# A nanobody against ribosome hibernation promoting factor

A methionine on a strand of ribosome hibernation promoting factor lies at the heart of the site this nanobody covers. Just past it, a proline-glycine turn leads to an aspartate and a leucine on the next strand, and a helix with aromatic, aliphatic and basic side chains flanks the site.

Target sequence: MKVTIQSIHFTAADRLKSYIQKKCDKLDQFFDRIIEGTVVLKVQQEVKNANKHVEIKLMVPGDLLIAKEEAKTFEAAVDLATDKLKLQLKKYKEKIRSREAI

Starting nanobody: QVQLQESGGGLVQPGGSLRLSCAASGSISSINTMGWYRQAPGKQRELVAAISSTGITMYADSVKGRFTISRDNAKNTVYLQMNSLKPEDTAVYYCTAGDRRTLVLYWGQGTQVTVSS

Co-folded model of the target and the binder:
Amino acid sequence: MKVTIQSIHFTAADRLKSYIQKKCDKLDQFFDRIIEGTVVLKVQQEVKNANKHVEIKLMVPGDLLIAKEEAKTFEAAVDLATDKLKLQLKKYKEKIRSREAI
Amino acid sequence: QVQLQESGGGLVQPGGSLRLSCAASGSISSINTMGWYRQAPGKQRELVAAISSTGITMYADSVKGRFTISRDNAKNTVYLQMNSLKPEDTAVYYCTAGDRRTLVLYWGQGTQVTVSS
């Protein structure tokens, strides 16, 4: 999927950007109609521990899905956020399948 | 069928403001997302902003802080308030509406926005 990555007041390393892209691309396995996504990376300066904040939004034809997570690393926060979105996409797909069966 | 009627485009000076409106009508009971795309000459169409029925918003980086999307669910109308307009905002702006049931994305005819001194 197309993913736009924004880092707030810092420059994200290419390895992190590639990691984010790969994790988001795997979400296409759970719903094939994802239009695009945005990822916002921020360091929460007022948080003593686990201060890497990630927000991921996904556009699907009939909804906007969001996950926000914080962790000690951006990669860990991305893992948590994509896991949350995976569940939302599965629920969304199941609702569509159930309506078709009826 | 869903019909999208856009209004509010035009010519404006740099630093100026415009407000776009788009009303959805027809078979709209399952319309959940609404939004705006734009296409400048020689460029690919790009998302500007989108909003869900529950108020979740999504913005392109290039317009964040300058543009505001809002909607009136009772009127099935989406608005785009465009402030601090720049020449690079010049494009045809398309309204979109997404049907949650059919997963169809509907498109308006487009309205021209021109930012020029």
């Amino acid at each position: 999927m197309k993913v736009t990555i924004q880092s707030i007041h810092f420059t994200a390393a290419d390895r992190l950007k590639s990691y984010i892209q790969k994790k988001c691309d795997k979400l296409d396995q759970f719903f094939d109609r994802i239009i695009e996504g945005t990822v916002v990376l921020k360091v929460q300066q007022e948080v003593k521990n686990a201060n890497k904040h990630v927000e991921i939004k996904l556009m699907v034809p009939g909804d906007l899905l969001i996950a926000k997570e914080e962790a000690k690393t951006f990669e860990a926060a991305v893992d948590l956020a994509t896991d949350k979105l995976k569940l939302q996409l599965k629920k969304y797909k199941e609702k569509i399948r159930s309506r078709e069966a009826i | 069928q869903v019909q999208l009627q856009e209004s509010g485009g035009g010519l404006v000076q740099p630093g100026g403001s415009l407000r776009l409106s788009c009303a959805a009508s027809g078979s709209i009971s399952s319309i959940n997302t609404m939004g705006w795309y734009r296409q400048a000459p020689g460029k690919q169409r790009e998302l500007v902003a989108a909003i869900s029925s529950t108020g979740i918003t999504m913005y392109a980086d290039s317009v964040k802080g300058r543009f505001t999307i809002s909607r009136d669910n009772a009127k099935n109308t989406v608005y785009l308030q465009m402030n601090s307009l720049k020449p690079e905002d010049t494009a045809v702006y398309y309204c979109t509406a997404g049907d949650r049931r059919t997963l169809v994305l509907y498109w308006g005819q487009g309205t021209q926005v021109t930012v020029s001194s």

All structures and outcomes here are computed, and none has been checked by experiment. Residues are numbered sequentially along each chain, not by an antibody scheme.

At the start, binder Y37, L47, A50 and M58 gather around target M59, while CDR2 covers target L64. CDR1 hydrogen-bonds to the turn at target P61 and G62, and CDR3 reaches the helix. Each step is compared with the baseline, the best design so far.

## Step 1: G98I

Binder G98, in CDR3, only grazes target P61 and G62. With isoleucine there, predicted affinity decreases sharply, and the substitution is dropped. The variant has no reliable modelled placement. A branched side chain may simply not fit so close to the turn.

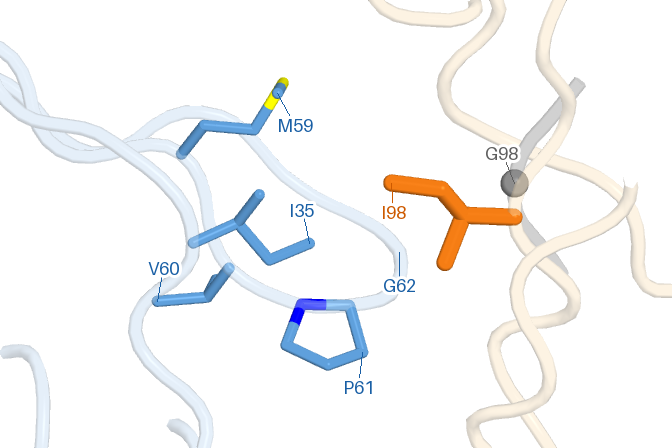
G98I near target M59, P61 and G62, with the old residue in gray, the new one in orange and target residues in blue. The close-ups each come from a single predicted structure, whose polar contacts are dashed; the description keeps to bonds found in a majority of the models.

## Step 2: D99T+R100Y

In CDR3, D99 brushes target G62 and R100 forms a salt bridge with target D63. The double substitution scores level with the baseline and is not kept.

T99 makes a backbone-to-backbone hydrogen bond with target P61, and Y100 lies against target G62, Y92, K95 and R99. These gains may offset losing both the salt bridge and binder N32's hydrogen bond to target D63.

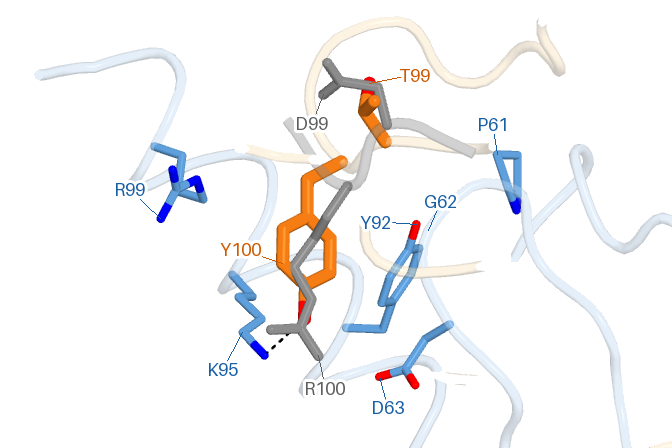
D99T+R100Y with target P61, G62, D63, Y92, K95 and R99.

## Step 3: I51F+L103P

I51 in CDR2 hardly meets target L64. L103 in CDR3 nestles against target F31, Y92 and I96, and its backbone hydrogen-bonds to target R33. The modelled interaction gets weaker, so the baseline stands.

F51 stays peripheral, while P103 touches target R33 and I96 without the aromatic contacts or the hydrogen bond. Proline's short reach and constrained backbone make it the likelier cause, though neither substitution is tested alone.

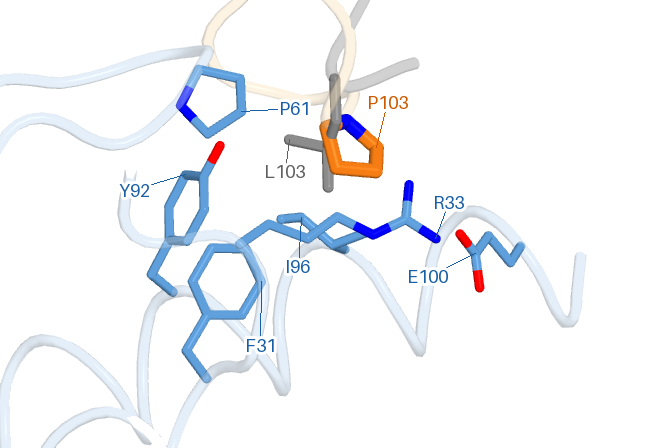
L103P among target F31, R33, Y92 and I96.

## Step 4: I56E+M58S

Both positions are in CDR2, where I56 rests on target L64 and M58 stretches across target E36, G37, T38, M59 and L64. This pair scores far below the baseline and is discarded.

No trustworthy arrangement of the complex emerges. Two polar replacements probably strip hydrophobic cover from target M59 and L64, but their shares cannot be separated.

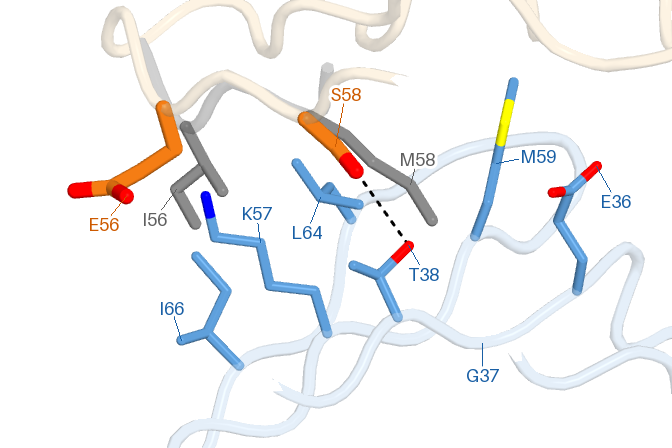
I56E+M58S facing target E36, T38, K57, M59 and L64.

## Step 5: S52L+R100N

S52 in CDR2 sits against target L64, and R100 in CDR3 pairs with target D63. Predicted affinity decreases when both are replaced, and neither change is retained.

The binding geometry is too uncertain to read. Leucine may crowd the strand, or asparagine may lose the salt bridge without the compensating contacts that tyrosine offers.

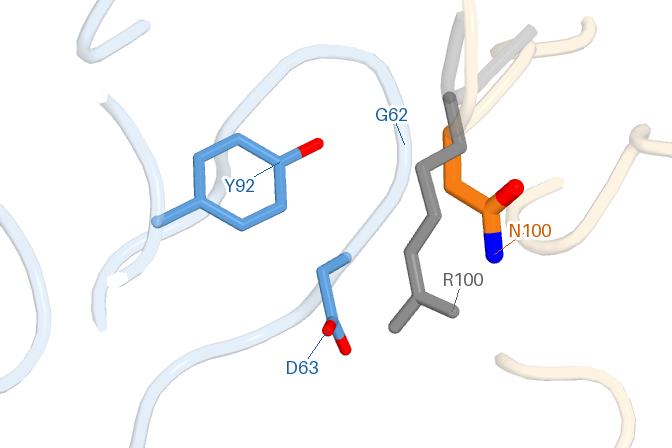
R100N beside target G62, D63 and Y92.

## Step 6: I51R

Arginine replaces I51, the CDR2 residue that skims target L64. The modelled interaction is essentially unchanged, as is the baseline.

R51 is just as marginal a contact, although binder A50 slips off target M59. Tolerance of such a different side chain suggests that position 51 contributes little to the interface.

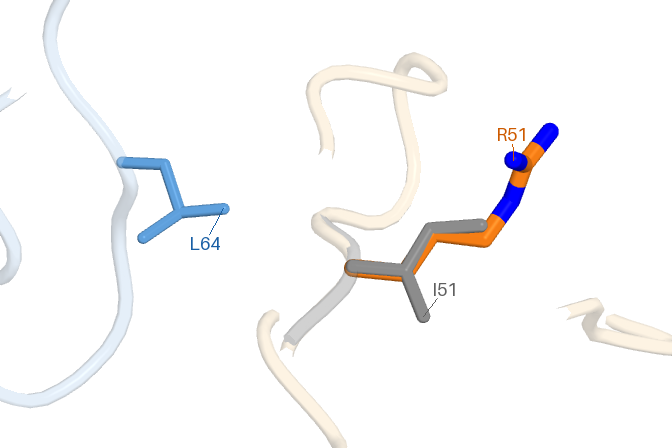
I51R with target L64.

## Step 7: S52T+G98S

Two small binder residues grow slightly: S52, which contacts target L64, and G98, at the edge of target P61 and G62. A large decrease in predicted affinity follows, and the pair is set aside.

There is no dependable pose to inspect. Both variants that give position 98 a side chain fare badly, which suggests a need for glycine, but threonine at 52 may also contribute.

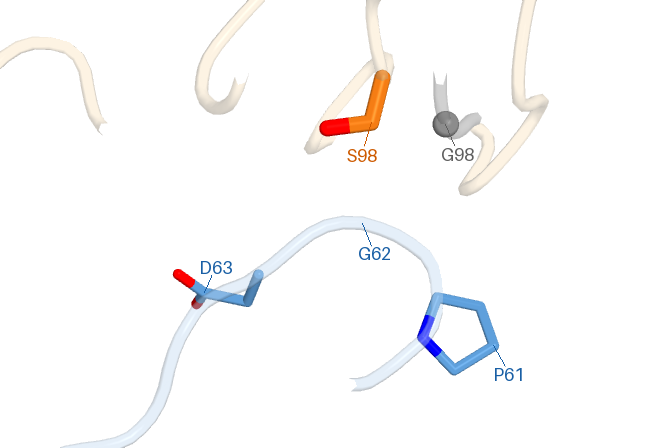
G98S next to target P61, G62 and D63.

## Step 8: N32Y+D99S

N32 in CDR1 hydrogen-bonds to target D63 and the backbone of G62, while D99 in CDR3 scarcely reaches that glycine. The modelled interaction gets stronger, and this design becomes the baseline.

Y32 leans on target G62, and S99 remains at the fringe. New hydrogen bonds link binder Y37 to target E36, binder D61 to target Q6, and binder R100 to the backbone of target G62. Removing a negative charge in the neighborhood of target D63 could help, as could the tyrosine's packing, so the credit belongs to the pair.

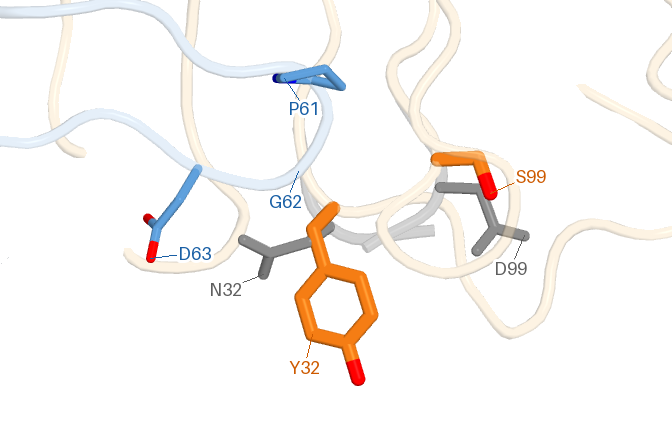
N32Y+D99S around target P61, G62 and D63.

## Step 9: L105I

In this baseline, L105 of CDR3 contacts target I35 and M59. Its isomer isoleucine scores below it, so leucine stays.

I105 keeps target I35 but trades M59 for P61. Binder A50 also leaves target M59, and binder Y37 loses its hydrogen bond to target E36. Moving the branch nearer the backbone seems to leave the methionine less well covered in this design.

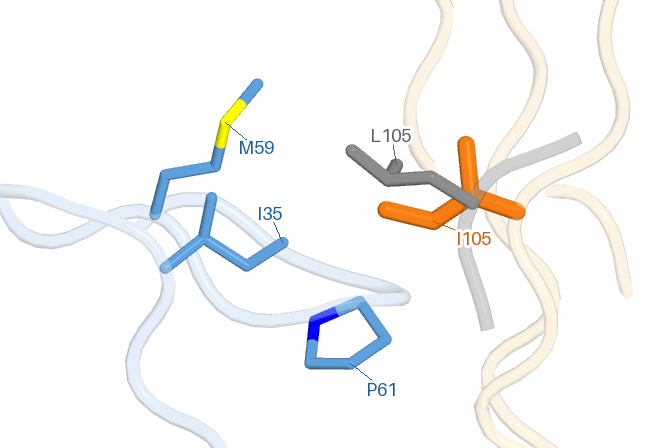
L105I with target I35, M59 and P61.

## Step 10: T33L+S52N

T33 in CDR1 touches target G62 and D63, and S52 in CDR2 touches target L64. Predicted affinity increases, and both substitutions are carried forward.

L33 keeps threonine's contacts and extends to target M59 and L64. N52 hydrogen-bonds to target D63 and the backbone of L64. Binder Y37 and L47 settle onto target M59, although Y37 gives up its bond to target E36. Fuller hydrophobic cover beside well-matched polar groups is a plausible explanation, with neither substitution isolated.

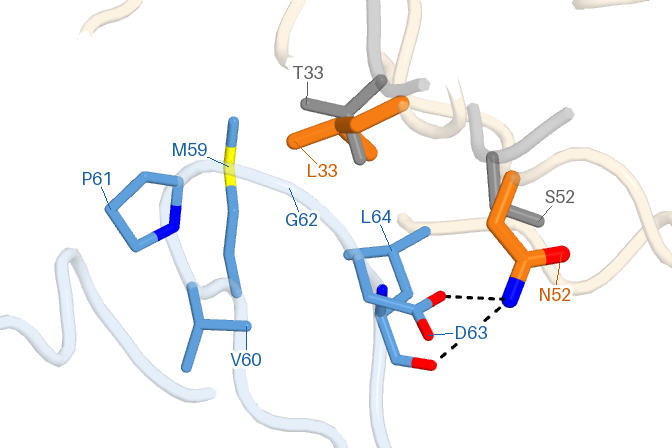
T33L+S52N along the target stretch from M59 to L64.

## Step 11: M58L+S99A

Binder M58 now spans target T38, K57, L58, M59 and L64, whereas S99 has only glancing contact with target P61, G62 and Y92. The result is a weaker modelled interaction, and the baseline holds.

The new leucine reaches only target L64, and A99 remains marginal. CDR3 gains contacts with the helix, apparently too little to compensate. Losing methionine's long, flexible reach is the likelier cause, though S99A cannot be excluded.

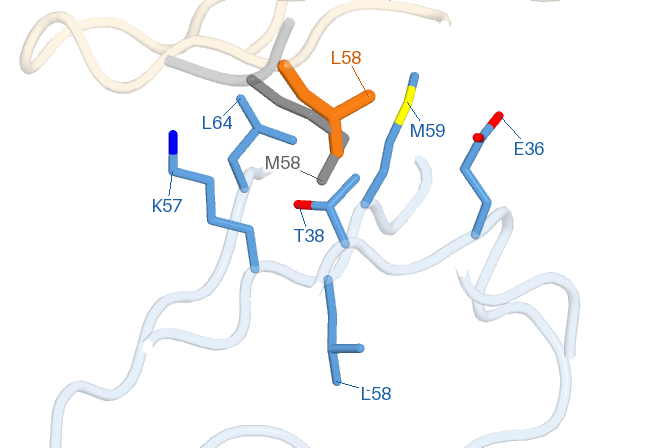
M58L opposite target T38, K57, L58, M59 and L64.

## Step 12: Y32D+T102S

Y32 in CDR1 currently rests on target D63, and T102 in CDR3 just reaches target P61. Predicted affinity stays about the same, and the pair is not adopted.

D32 contacts target G62, S102 has no consistent partner, and binder Y37 regains its hydrogen bond to target E36. An aromatic ring at position 32 appears dispensable here.

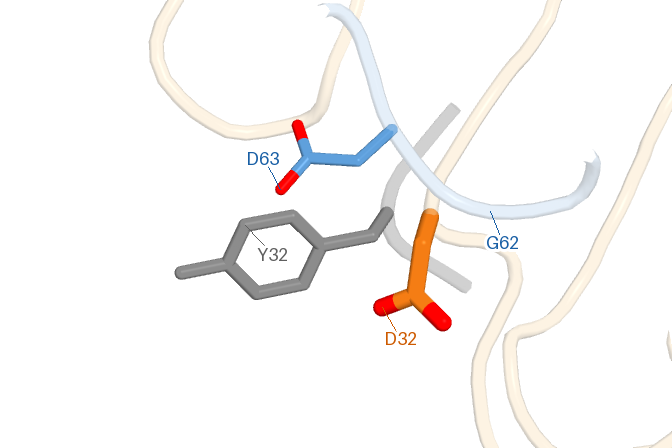
Y32D beside target G62 and D63.

## Step 13: N52T+R101E

N52 supplies CDR2's hydrogen bonds to target D63 and L64, while R101 in CDR3 lies alongside target R99. Together the substitutions score below the baseline and are rejected.

T52 touches target L64 but makes neither hydrogen bond, and E101 still lies against target R99. The missing bonds offer the readiest explanation, although this pair alone cannot establish it.

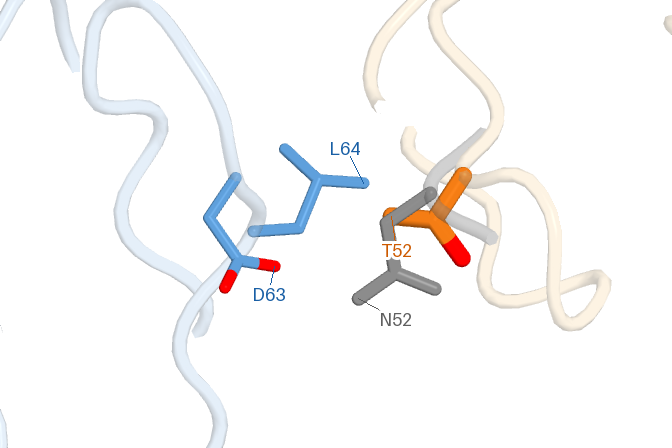
N52T with target D63 and L64.

## Step 14: R101E

The charge reversal at binder R101, next to target R99, is now made alone. It leaves the modelled interaction about as strong as before, and arginine is retained.

E101 forms a salt bridge with target R99, while binder L103 loses contact with target F31. The two may cancel, or the ion pair may be too exposed to add much. This result points to N52T as the main liability in step 13.

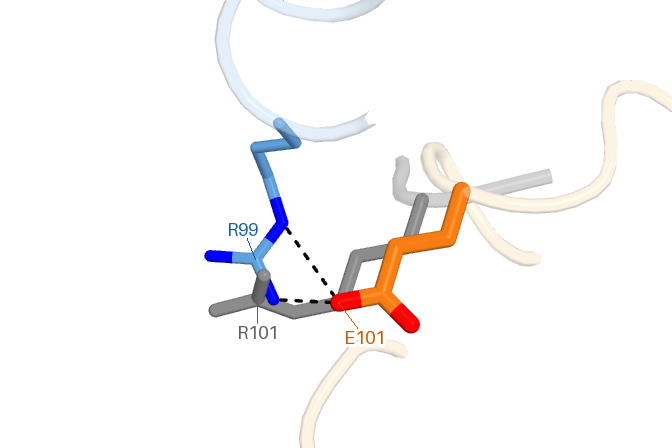
R101E next to target R99.

## Step 15: S99E

Glutamate replaces binder S99, on the outskirts of target P61, G62 and Y92. The variant scores on a par with the baseline, which keeps serine.

E99 hardly engages the turn, and binder Y32 loses contact with target D63. Since an acid is tolerated here, charge removal becomes a less convincing explanation for step 8.

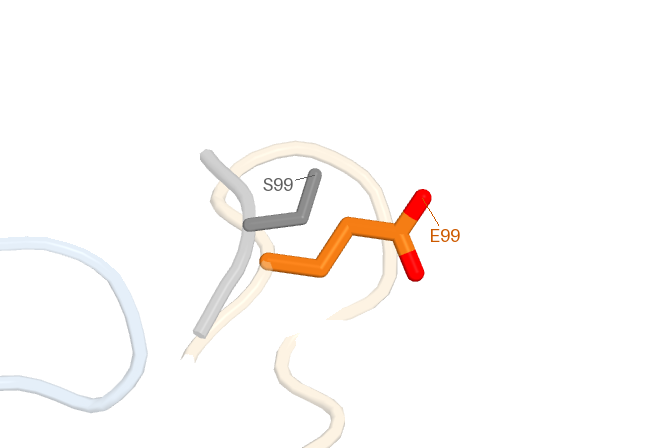
S99E, with no target residue near enough to be drawn.

## Step 16: L105I

This substitution returns in a design containing L33 and N52, where binder L105 contacts only target I35. Predicted affinity increases, and I105 joins the baseline.

I105 moves onto target P61. Binder I56 gains target K57 and binder R100 gains packing against target D63 and Y92, while binder A50 leaves target L64. Unlike in step 9, leucine has no contact with target M59 to lose, and binder L33 now covers that residue. This may be why the same substitution has the opposite effect.

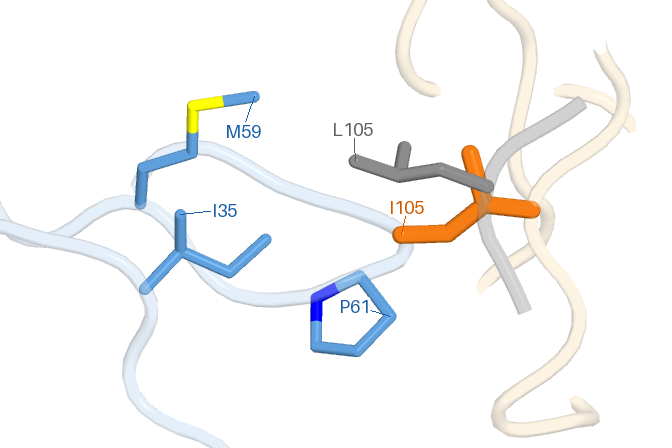
L105I among target I35, M59 and P61.

## The resulting design: N32Y+T33L+S52N+D99S+L105I

The best design comes from step 16. It scores far above the starting nanobody, and its interface is predicted with confidence.

Final sequence: QVQLQESGGGLVQPGGSLRLSCAASGSISSIYLMGWYRQAPGKQRELVAAINSTGITMYADSVKGRFTISRDNAKNTVYLQMNSLKPEDTAVYYCTAGSRRTLVIYWGQGTQVTVSS

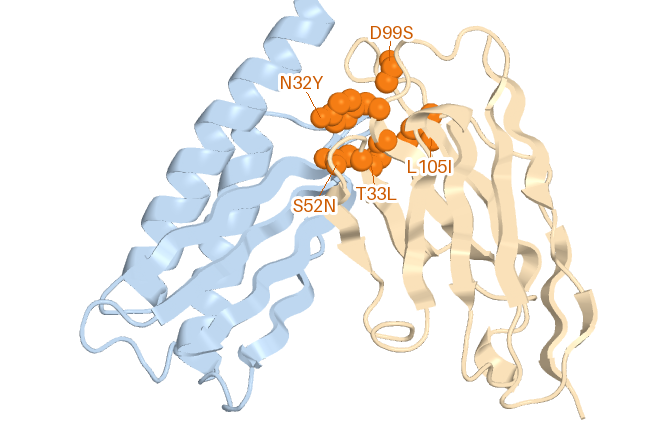
The whole final complex, with the target in pale blue, the binder in pale orange and side chains that differ from the start as orange spheres.

## What this target wants

The predictions favor hydrophobic cover over target M59 and L64, supplied by binder L33, Y37, L47, A50, I56 and a long, flexible M58. Beside that patch, they favor asparagine at binder position 52, bonding to target D63 and the backbone of L64. In CDR3, leucine at 103 suits target F31 and I96, while isoleucine at 105 is preferred only in the design with L33 and N52.

Binder positions 32, 51, 99, 101 and 102 look permissive, and a new salt bridge to target R99 brings no clear predicted gain. The clearest thing to avoid is bulk at binder G98, beside the target's turn. Evidence from paired substitutions also argues against polar replacements at binder 56 and 58, a shorter side chain at 58, threonine or leucine at 52, and proline at 103.